# A minibinder against an acidic face of nucleoside 2-deoxyribosyltransferase

The site on this Streptosporangiales enzyme poses a mixed chemical problem. A glutamate-rich helix lies beside an exposed strand and a tryptophan-bearing loop, so a binder has to accommodate charge, backbone hydrogen bonding and nonpolar surface together.

Target sequence: MKMGTTERKLFVCYALEGEPLEELQERLELISMGAQDAGFKTYAHIRDAQGWRLNGTPVKEVLEAAFAEIRNADAVLLDLTSSSGRSRRVGLNIEAGYAKALGKPILALWREPDRPNKTTDLADHERSYEHMDQIRRLTGELLSEINVPSVTTV

Starting design, a 75-residue minibinder: PPPPPLPPLPSRSRRWYGGGSDEQQLKLIRLLRQIRERRRAAARAAGLDEDDYYYHYYTPAEERKLDRLFRKVYQ

Backbone model:
């Protein structure tokens, strides 16, 4: 029996340049499955605004759209995976900074052994993985850390 | 008779994704893993870096399969 329908929203930041598209798509789908398990809808611009098409939308317009959705989000997840070591995360870092300024919970997910120190240090909670099959569970674990009320202390 | 116009891309409002059925999402993931293995195998056969994505794109058959699954998984 459902009791109320407050929609919980996870904004997902990712690197596009330098990442194989099918690997990014697999990670985003696994993240979305883990978020669904925890009661969250997800937003990822390449999937949800662009339908997995690479278009020439100016960077400013993409970032302004992302800022609007970050304002609507209950949390932000940083996909910090670097598949080739060539990932460019300028847009991700701008989005993370905006989310931090808004006081949104920031979660980070990265692939062993390549922890991106500065960006991951922004996160309130982080997990690392060795195999993509872990991503669904780890996403759910990250989200459970912001879903547990702190009822015992001030 | 002139060919029908291409269907419009989904574009109006940004949509928050609530997920599909597990079966359809897992089918999409299996297809994506098959594509990765084809891409990496092709790179090996050509003596190229398997991690360099700039050289490889989806084949037209892969694009058609993905388009079909996208419609089931995302809308």
């Amino acid at each position: 029996m459902k009791m109320g329908t407050t929609e919980r929203k996870l904004f997902v930041c990712y690197a596009l340049e330098g990442e194989p598209l099918e690997e990014l798509q697999e990670r985003l789908e696994l993240i979305s499955m883990g978020a669904q398990d925890a009661g969250f809808k997800t937003y990822a611009h390449i999937r949800d605004a662009q339908g997995w098409r690479l278009n020439g939308t100016p960077v400013k317009e993409v970032l302004e759209a992302a800022f609007a959705e970050i304002r609507n989000a209950d949390a932000v997840l940083l996909d910090l995976t670097s598949s080739s070591g060539r990932s460019r995360r300028v847009g991700l870092n701008i989005e993370a900074g905006y989310a931090k300024a808004l006081g949104k919970p920031i979660l980070a997910l990265w692939r062993e052994p390549d922890r991106p120190n500065k960006t991951t240090d922004l996160a309130d909670h982080e997990r690392s993985y060795e195999h993509m099959d872990q991503i669904r569970r780890l996403t759910g674990e990250l989200l459970s850390e912001i879903n547990v009320p702190s009822v015992t202390t001030v | 008779p002139p060919p029908p116009p291409l269907p419009p891309l989904p574009s109006r409002s940004r949509r928050w994704y609530g997920g599909g059925s597990d079966e359809q999402q897992l089918k999409l993931i299996r297809l994506l893993r098959q594509i990765r293995e084809r891409r990496r195998a092709a790179a090996r056969a050509a003596g190229l870096d398997e991690d360099d994505y700039y050289y490889h794109y989806y084949t037209p058959a892969e694009e058609r399969k993905l388009d079909r699954l996208f419609r089931k998984v995302y809308q």

Nothing here is measured: every structure and every effect on binding is a model's prediction.

At the start, binder W16 and Y17, in the long N-terminal loop, lie along the target strand around T42. The binder's first helix runs against the target helix carrying E22, E26 and E29, and its second helix reaches target W52. Each step mutates the best design so far, the incumbent, and is compared with it.

## The N-terminal loop and the first helix

Step 1 is L9F+R36A. Binder L9, in the loop, rests on target R53, while helical R36 lies against target E22 and E23 and forms a salt bridge with E26. The pair is predicted to disfavor binding and is dropped. F9 settles against target R47 and G51, and A36 only grazes E22. Removing a positive charge from this acidic patch is a plausible cost, though the two mutations cannot be separated.

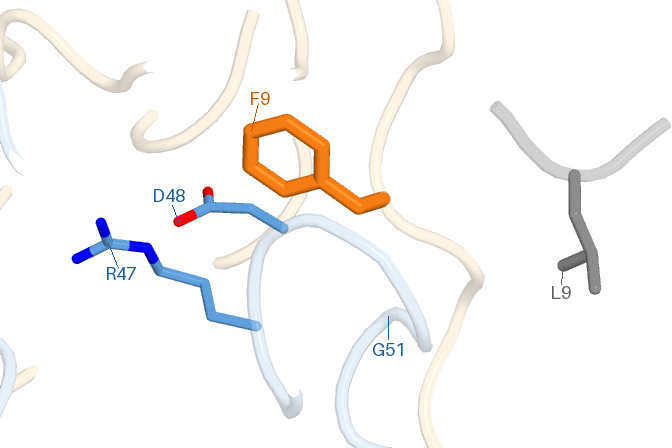
L9F beside target R47, D48 and G51, with the old side chain gray, the new one orange and target residues blue. In every panel, a dashed line is a polar contact in that particular model; the description keeps to bonds found in a majority of the models.

Step 2 is R15M, at a loop arginine that only brushes target T42, Y43 and D48. Predicted affinity stays near the incumbent's baseline, and the mutation is not kept. M15 is similarly distant from target Y43 and D48, so the arginine's charge seems to contribute little.

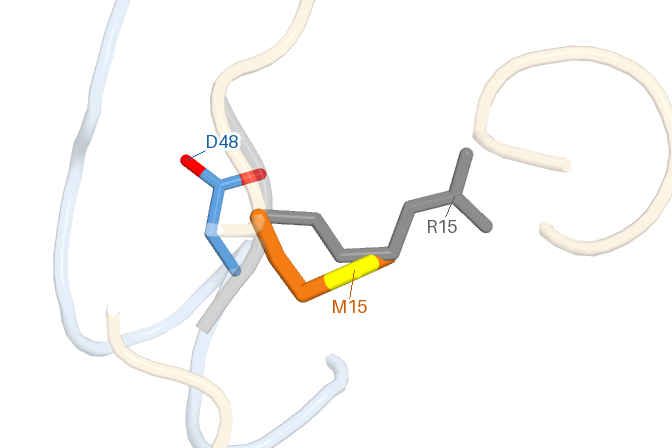
R15M with target D48.

Step 3 is Y17Q+R40Y. Binder Y17 contacts target S32 and R47 and makes a backbone-to-backbone hydrogen bond with T42, while helical R40 skims target E23. Modeled affinity hardly moves, so the incumbent stays. Q17 keeps the backbone bond and the R47 contact and adds a hydrogen bond to target D48, and Y40 remains peripheral. A main-chain bond can survive a change of side chain, which may explain the tolerance.

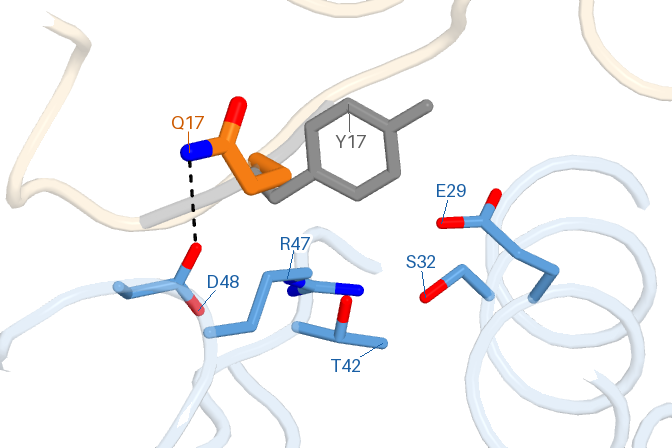
Y17Q among target E29, S32, T42, R47 and D48.

Step 4 is R15I+R39D. Binder R15 is marginal, whereas R39, on the first helix, touches target P20 and forms salt bridges with E22 and E23. In the model, the pair appears to impair binding severely, and it is discarded. I15 meets target Y43 and E69, but D39 disengages and the binder moves, losing helix contacts with target E26, E29 and M33. Repulsion between aspartate and the glutamates is the likely cause, although I15 may contribute.

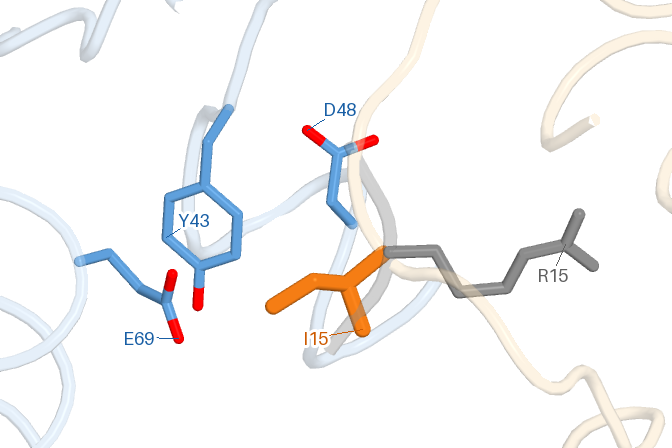
R15I with target Y43, D48 and E69.

Step 5 is R15G+G18T, on either side of the binder's W16 and Y17. R15 has only its glancing contacts, and binder G18 just reaches target Q36 and K41. The pair is predicted to favor binding and becomes the incumbent. G15 remains marginal, T18 leans on target K41, and binder Y17 gains contact with target E29. Threonine suits an extended backbone and supplies surface that glycine lacks, while G15 may let the loop adjust. Neither can be credited alone.

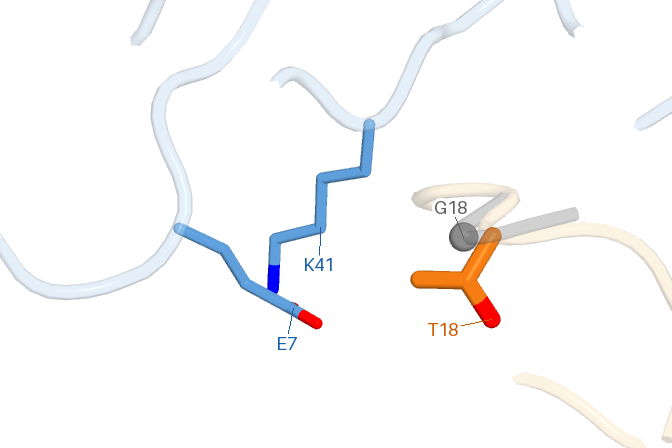
G18T with target E7 and K41.

## The first helix and the loops around it

Step 6 is R33S+D51L. Helical R33 forms salt bridges with target E26 and D133, and D51, in the loop between the helices, skirts target S83 and S84. Predicted affinity falls far below the baseline, and the incumbent stays. L51 finds target P20 and S84, but S33 scarcely reaches E26, and binder I29 and I35 lose contacts with target E26 and E22. The missing salt bridges probably outweigh the new nonpolar contact, though neither mutation is tried alone.

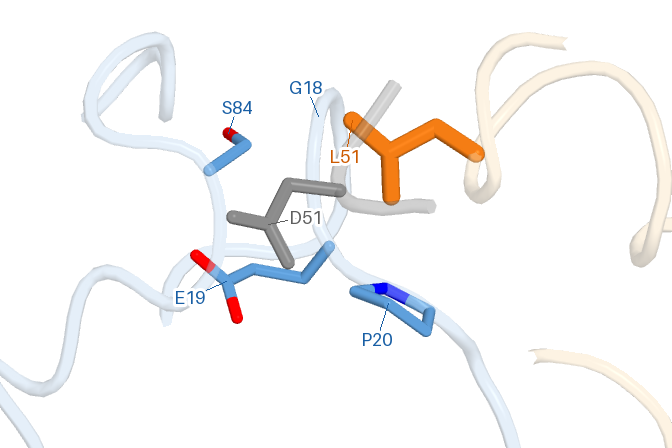
D51L with target G18, E19, P20 and S84, the old binder overlaid on the new pose.

Step 7 is L6F, at an N-terminal leucine resting against target W52. Computed affinity is essentially unchanged, and the mutation is set aside. F6 touches target L21 as well as W52, so this edge seems to have room for a ring without rewarding it.

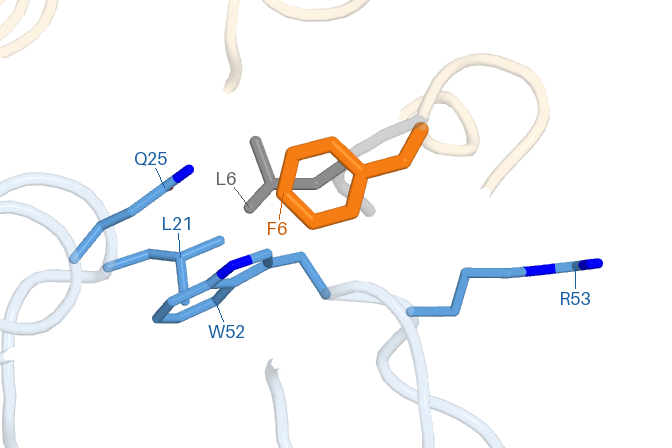
L6F near target L21, Q25, W52 and R53.

Step 8 is Y54N+H56I, both in the loop between the helices. Binder Y54 covers target G18, E19 and P20 and hydrogen-bonds to S84. H56 contacts target P20 and L21 and hydrogen-bonds to the L21 backbone. The modeled pair appears to impair binding and is dropped. N54 makes only faint contacts, I56 makes no lasting one, and binder R39 loses its salt bridge to target E23. These rings may help hold the binder at the start of the target helix.

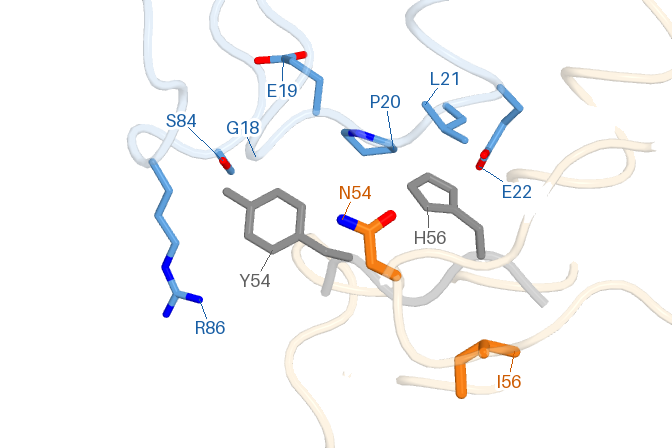
Y54N+H56I near target G18, E19, P20, L21, E22, S84 and R86.

Step 9 is I29P. Binder I29 sits mid-helix against target E26, E29 and L30. The mutation is predicted to disfavor binding strongly and is rejected. The model cannot place this variant with confidence, so there are no new contacts to read. Proline lacks the amide hydrogen that a helix needs, and it probably distorts this one while removing a central nonpolar contact.

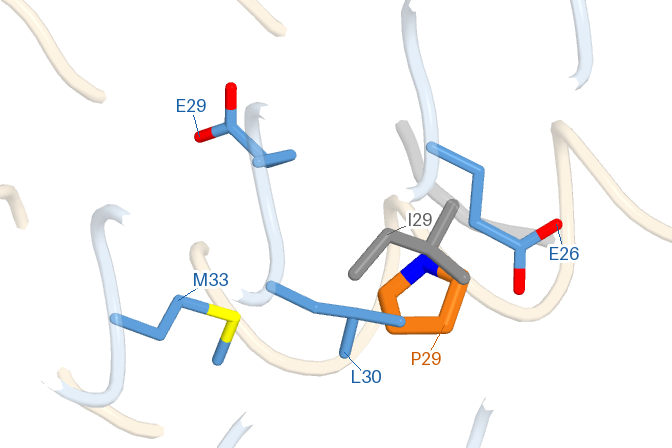
I29P overlaid on the earlier design's pose, with target E26, E29, L30 and M33.

Step 10 is P8L, at a loop proline lying against target R53. Predicted affinity holds at baseline, and the incumbent stays. L8 only brushes R53, which suggests that this contact carries little weight.

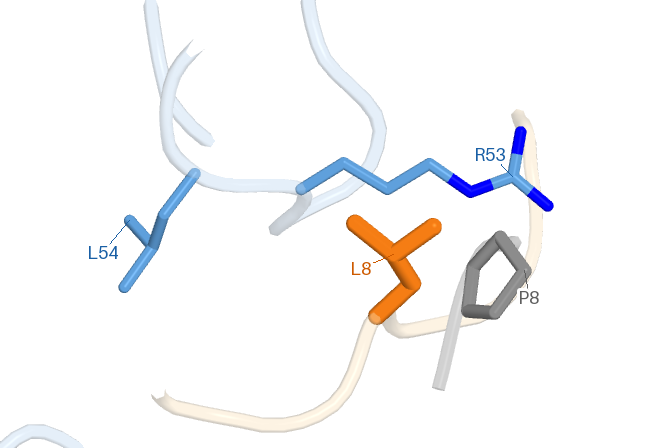
P8L with target R53 and L54, the old binder overlaid on the new pose.

Step 11 is H56I alone, replacing the loop histidine that contacts target P20 and hydrogen-bonds to the L21 backbone. Computed affinity moves sharply downward, and the mutation is rejected. I56 again fails to engage, and binder I35, R36 and R39 lose packing at target E22 or P20. Isoleucine's side chain cannot hydrogen-bond, so a polar anchor is probably what is lost. H56I could account for step 8 by itself, but the contacts do not explain why the pair fares less badly.

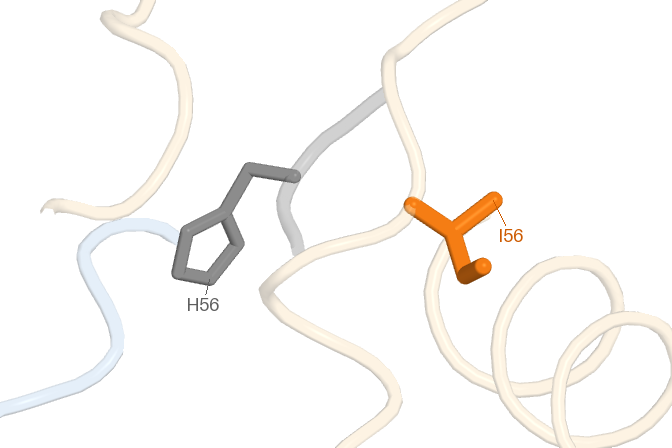
H56I with the old binder overlaid on the new pose and no target residue close enough to draw.

Step 12 is L9I, at a loop position that has no persistent target contact in the incumbent. The modeled mutation appears to leave binding about where it was, and it is not kept. I9 reaches target W52 and binder L6 picks up target L54, again suggesting that added contacts at this edge count for little.

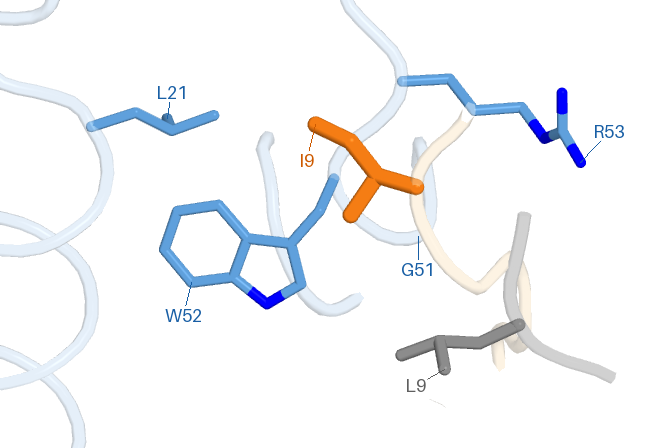
L9I near target L21, G51, W52 and R53, the old binder overlaid on the new pose.

## The second helix and the interface margins

Step 13 is F70M. Binder F70, on the second helix, lies against target W52. The mutation is predicted to favor binding and joins the incumbent. M70 keeps the W52 contact, while binder Y74 gains hydrogen bonds to target Q25 and E29. Flexible methionine may fit against the indole in a way that lets Y74 settle. The E29 bond is unlikely to be the whole reason, since it also appears in step 6.

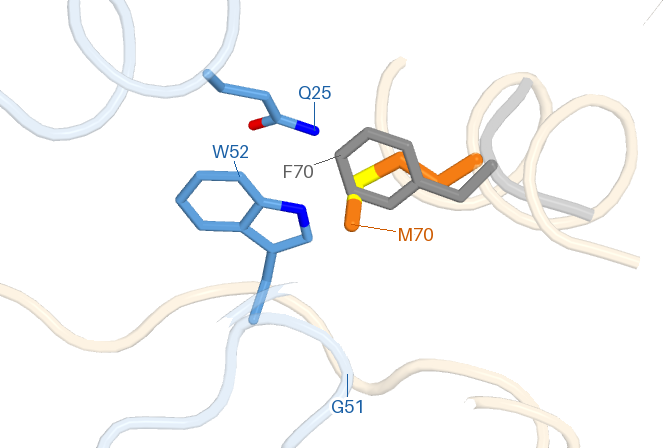
F70M with target Q25, G51 and W52.

Step 14 is P7A, at a loop proline with no lasting hold on the target. Predicted affinity remains at baseline, so the incumbent stays. A7 just grazes target G51, and proline's rigidity seems dispensable here.

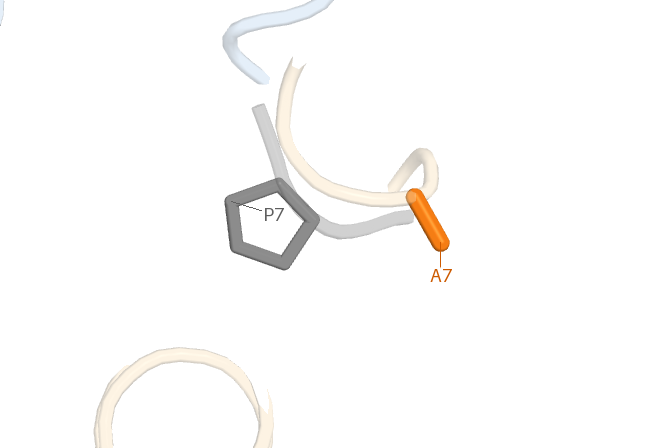
P7A, with no target residue close enough to draw.

Step 15 is D22E+I35F, both on the first helix. Binder D22 forms a salt bridge with target R136, and I35 touches target E22. Modeled affinity barely moves, and the pair is not kept. Binder E22 preserves the bridge and adds contact with target M33, while F35 disengages and Y74 loses target E29. Gains and losses may cancel, or each may be small.

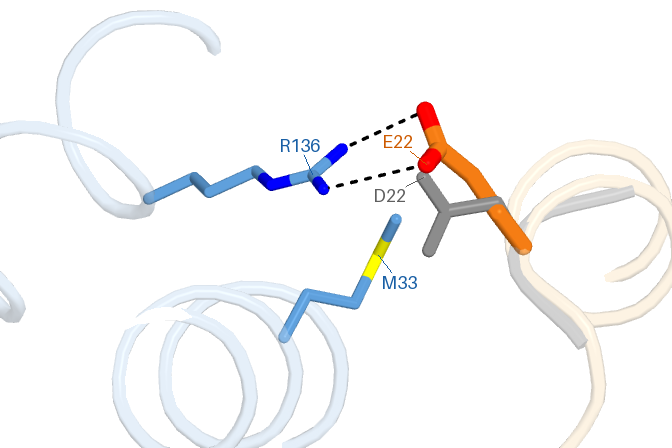
D22E with target M33 and R136.

Step 16 is L66P, at a second-helix leucine that only skims target Q25. In the model it appears to impair binding, and it is rejected. P66 makes no lasting contact and the binder repositions, with M70 leaving target W52 and Y74 losing its hydrogen bonds to target Q25 and E29. Proline probably disrupts the helix that presents these residues.

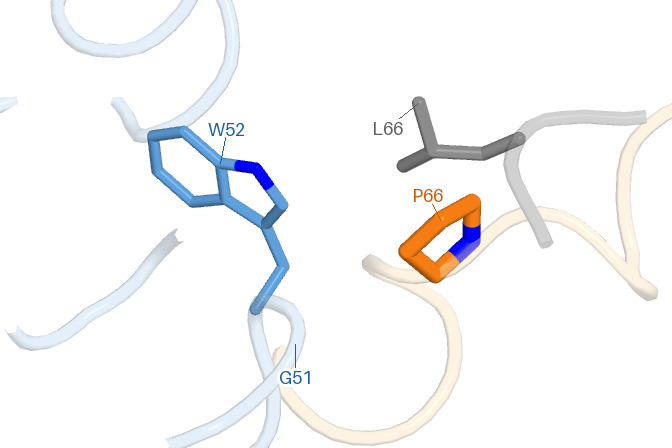
L66P with target G51 and W52, the old binder overlaid on the new pose.

## The whole interface

The best design overall carries R15G+G18T+F70M. It is predicted to bind better than the start, and its interface is modeled with confidence.

Final design: PPPPPLPPLPSRSRGWYTGGSDEQQLKLIRLLRQIRERRRAAARAAGLDEDDYYYHYYTPAEERKLDRLMRKVYQ

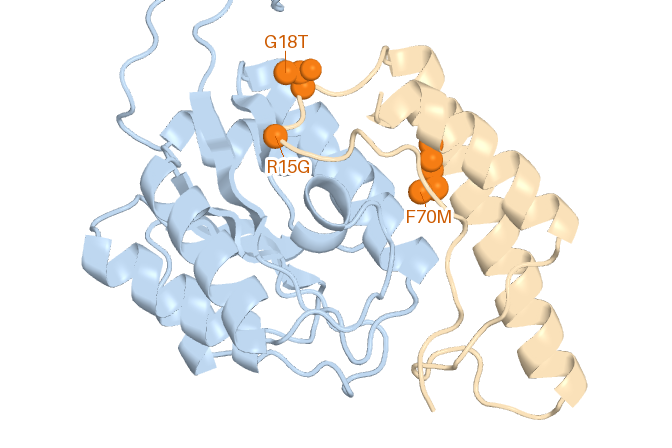
The final complex, with the target pale blue, the binder pale orange and side chains that differ from the start as orange spheres.

Along the target's acidic helix, the predictions favor arginines at binder 33, 36 and 39, facing target E22, E23, E26 and D133, although each is changed only alongside another mutation. Nonpolar binder L26, L28, I29 and L32 cover the same helix, and an acid at binder 22 pairs with target R136.

At the target strand, binder W16 makes broad contact, though it is never varied, and position 17 supplies a backbone bond with either tyrosine or glutamine. G15 and T18 are favored as a pair. Near target W52, the predictions prefer methionine to phenylalanine at binder 70, with Y74 hydrogen-bonding alongside. They also favor keeping binder H56, even though it is not among the final model's steady contacts.

The mutations tried alone at binder 6 to 9 make little predicted difference. The changes to avoid are proline within either helix, isoleucine at binder 56 and, most likely, removing or reversing the positive charges that face the target's glutamates.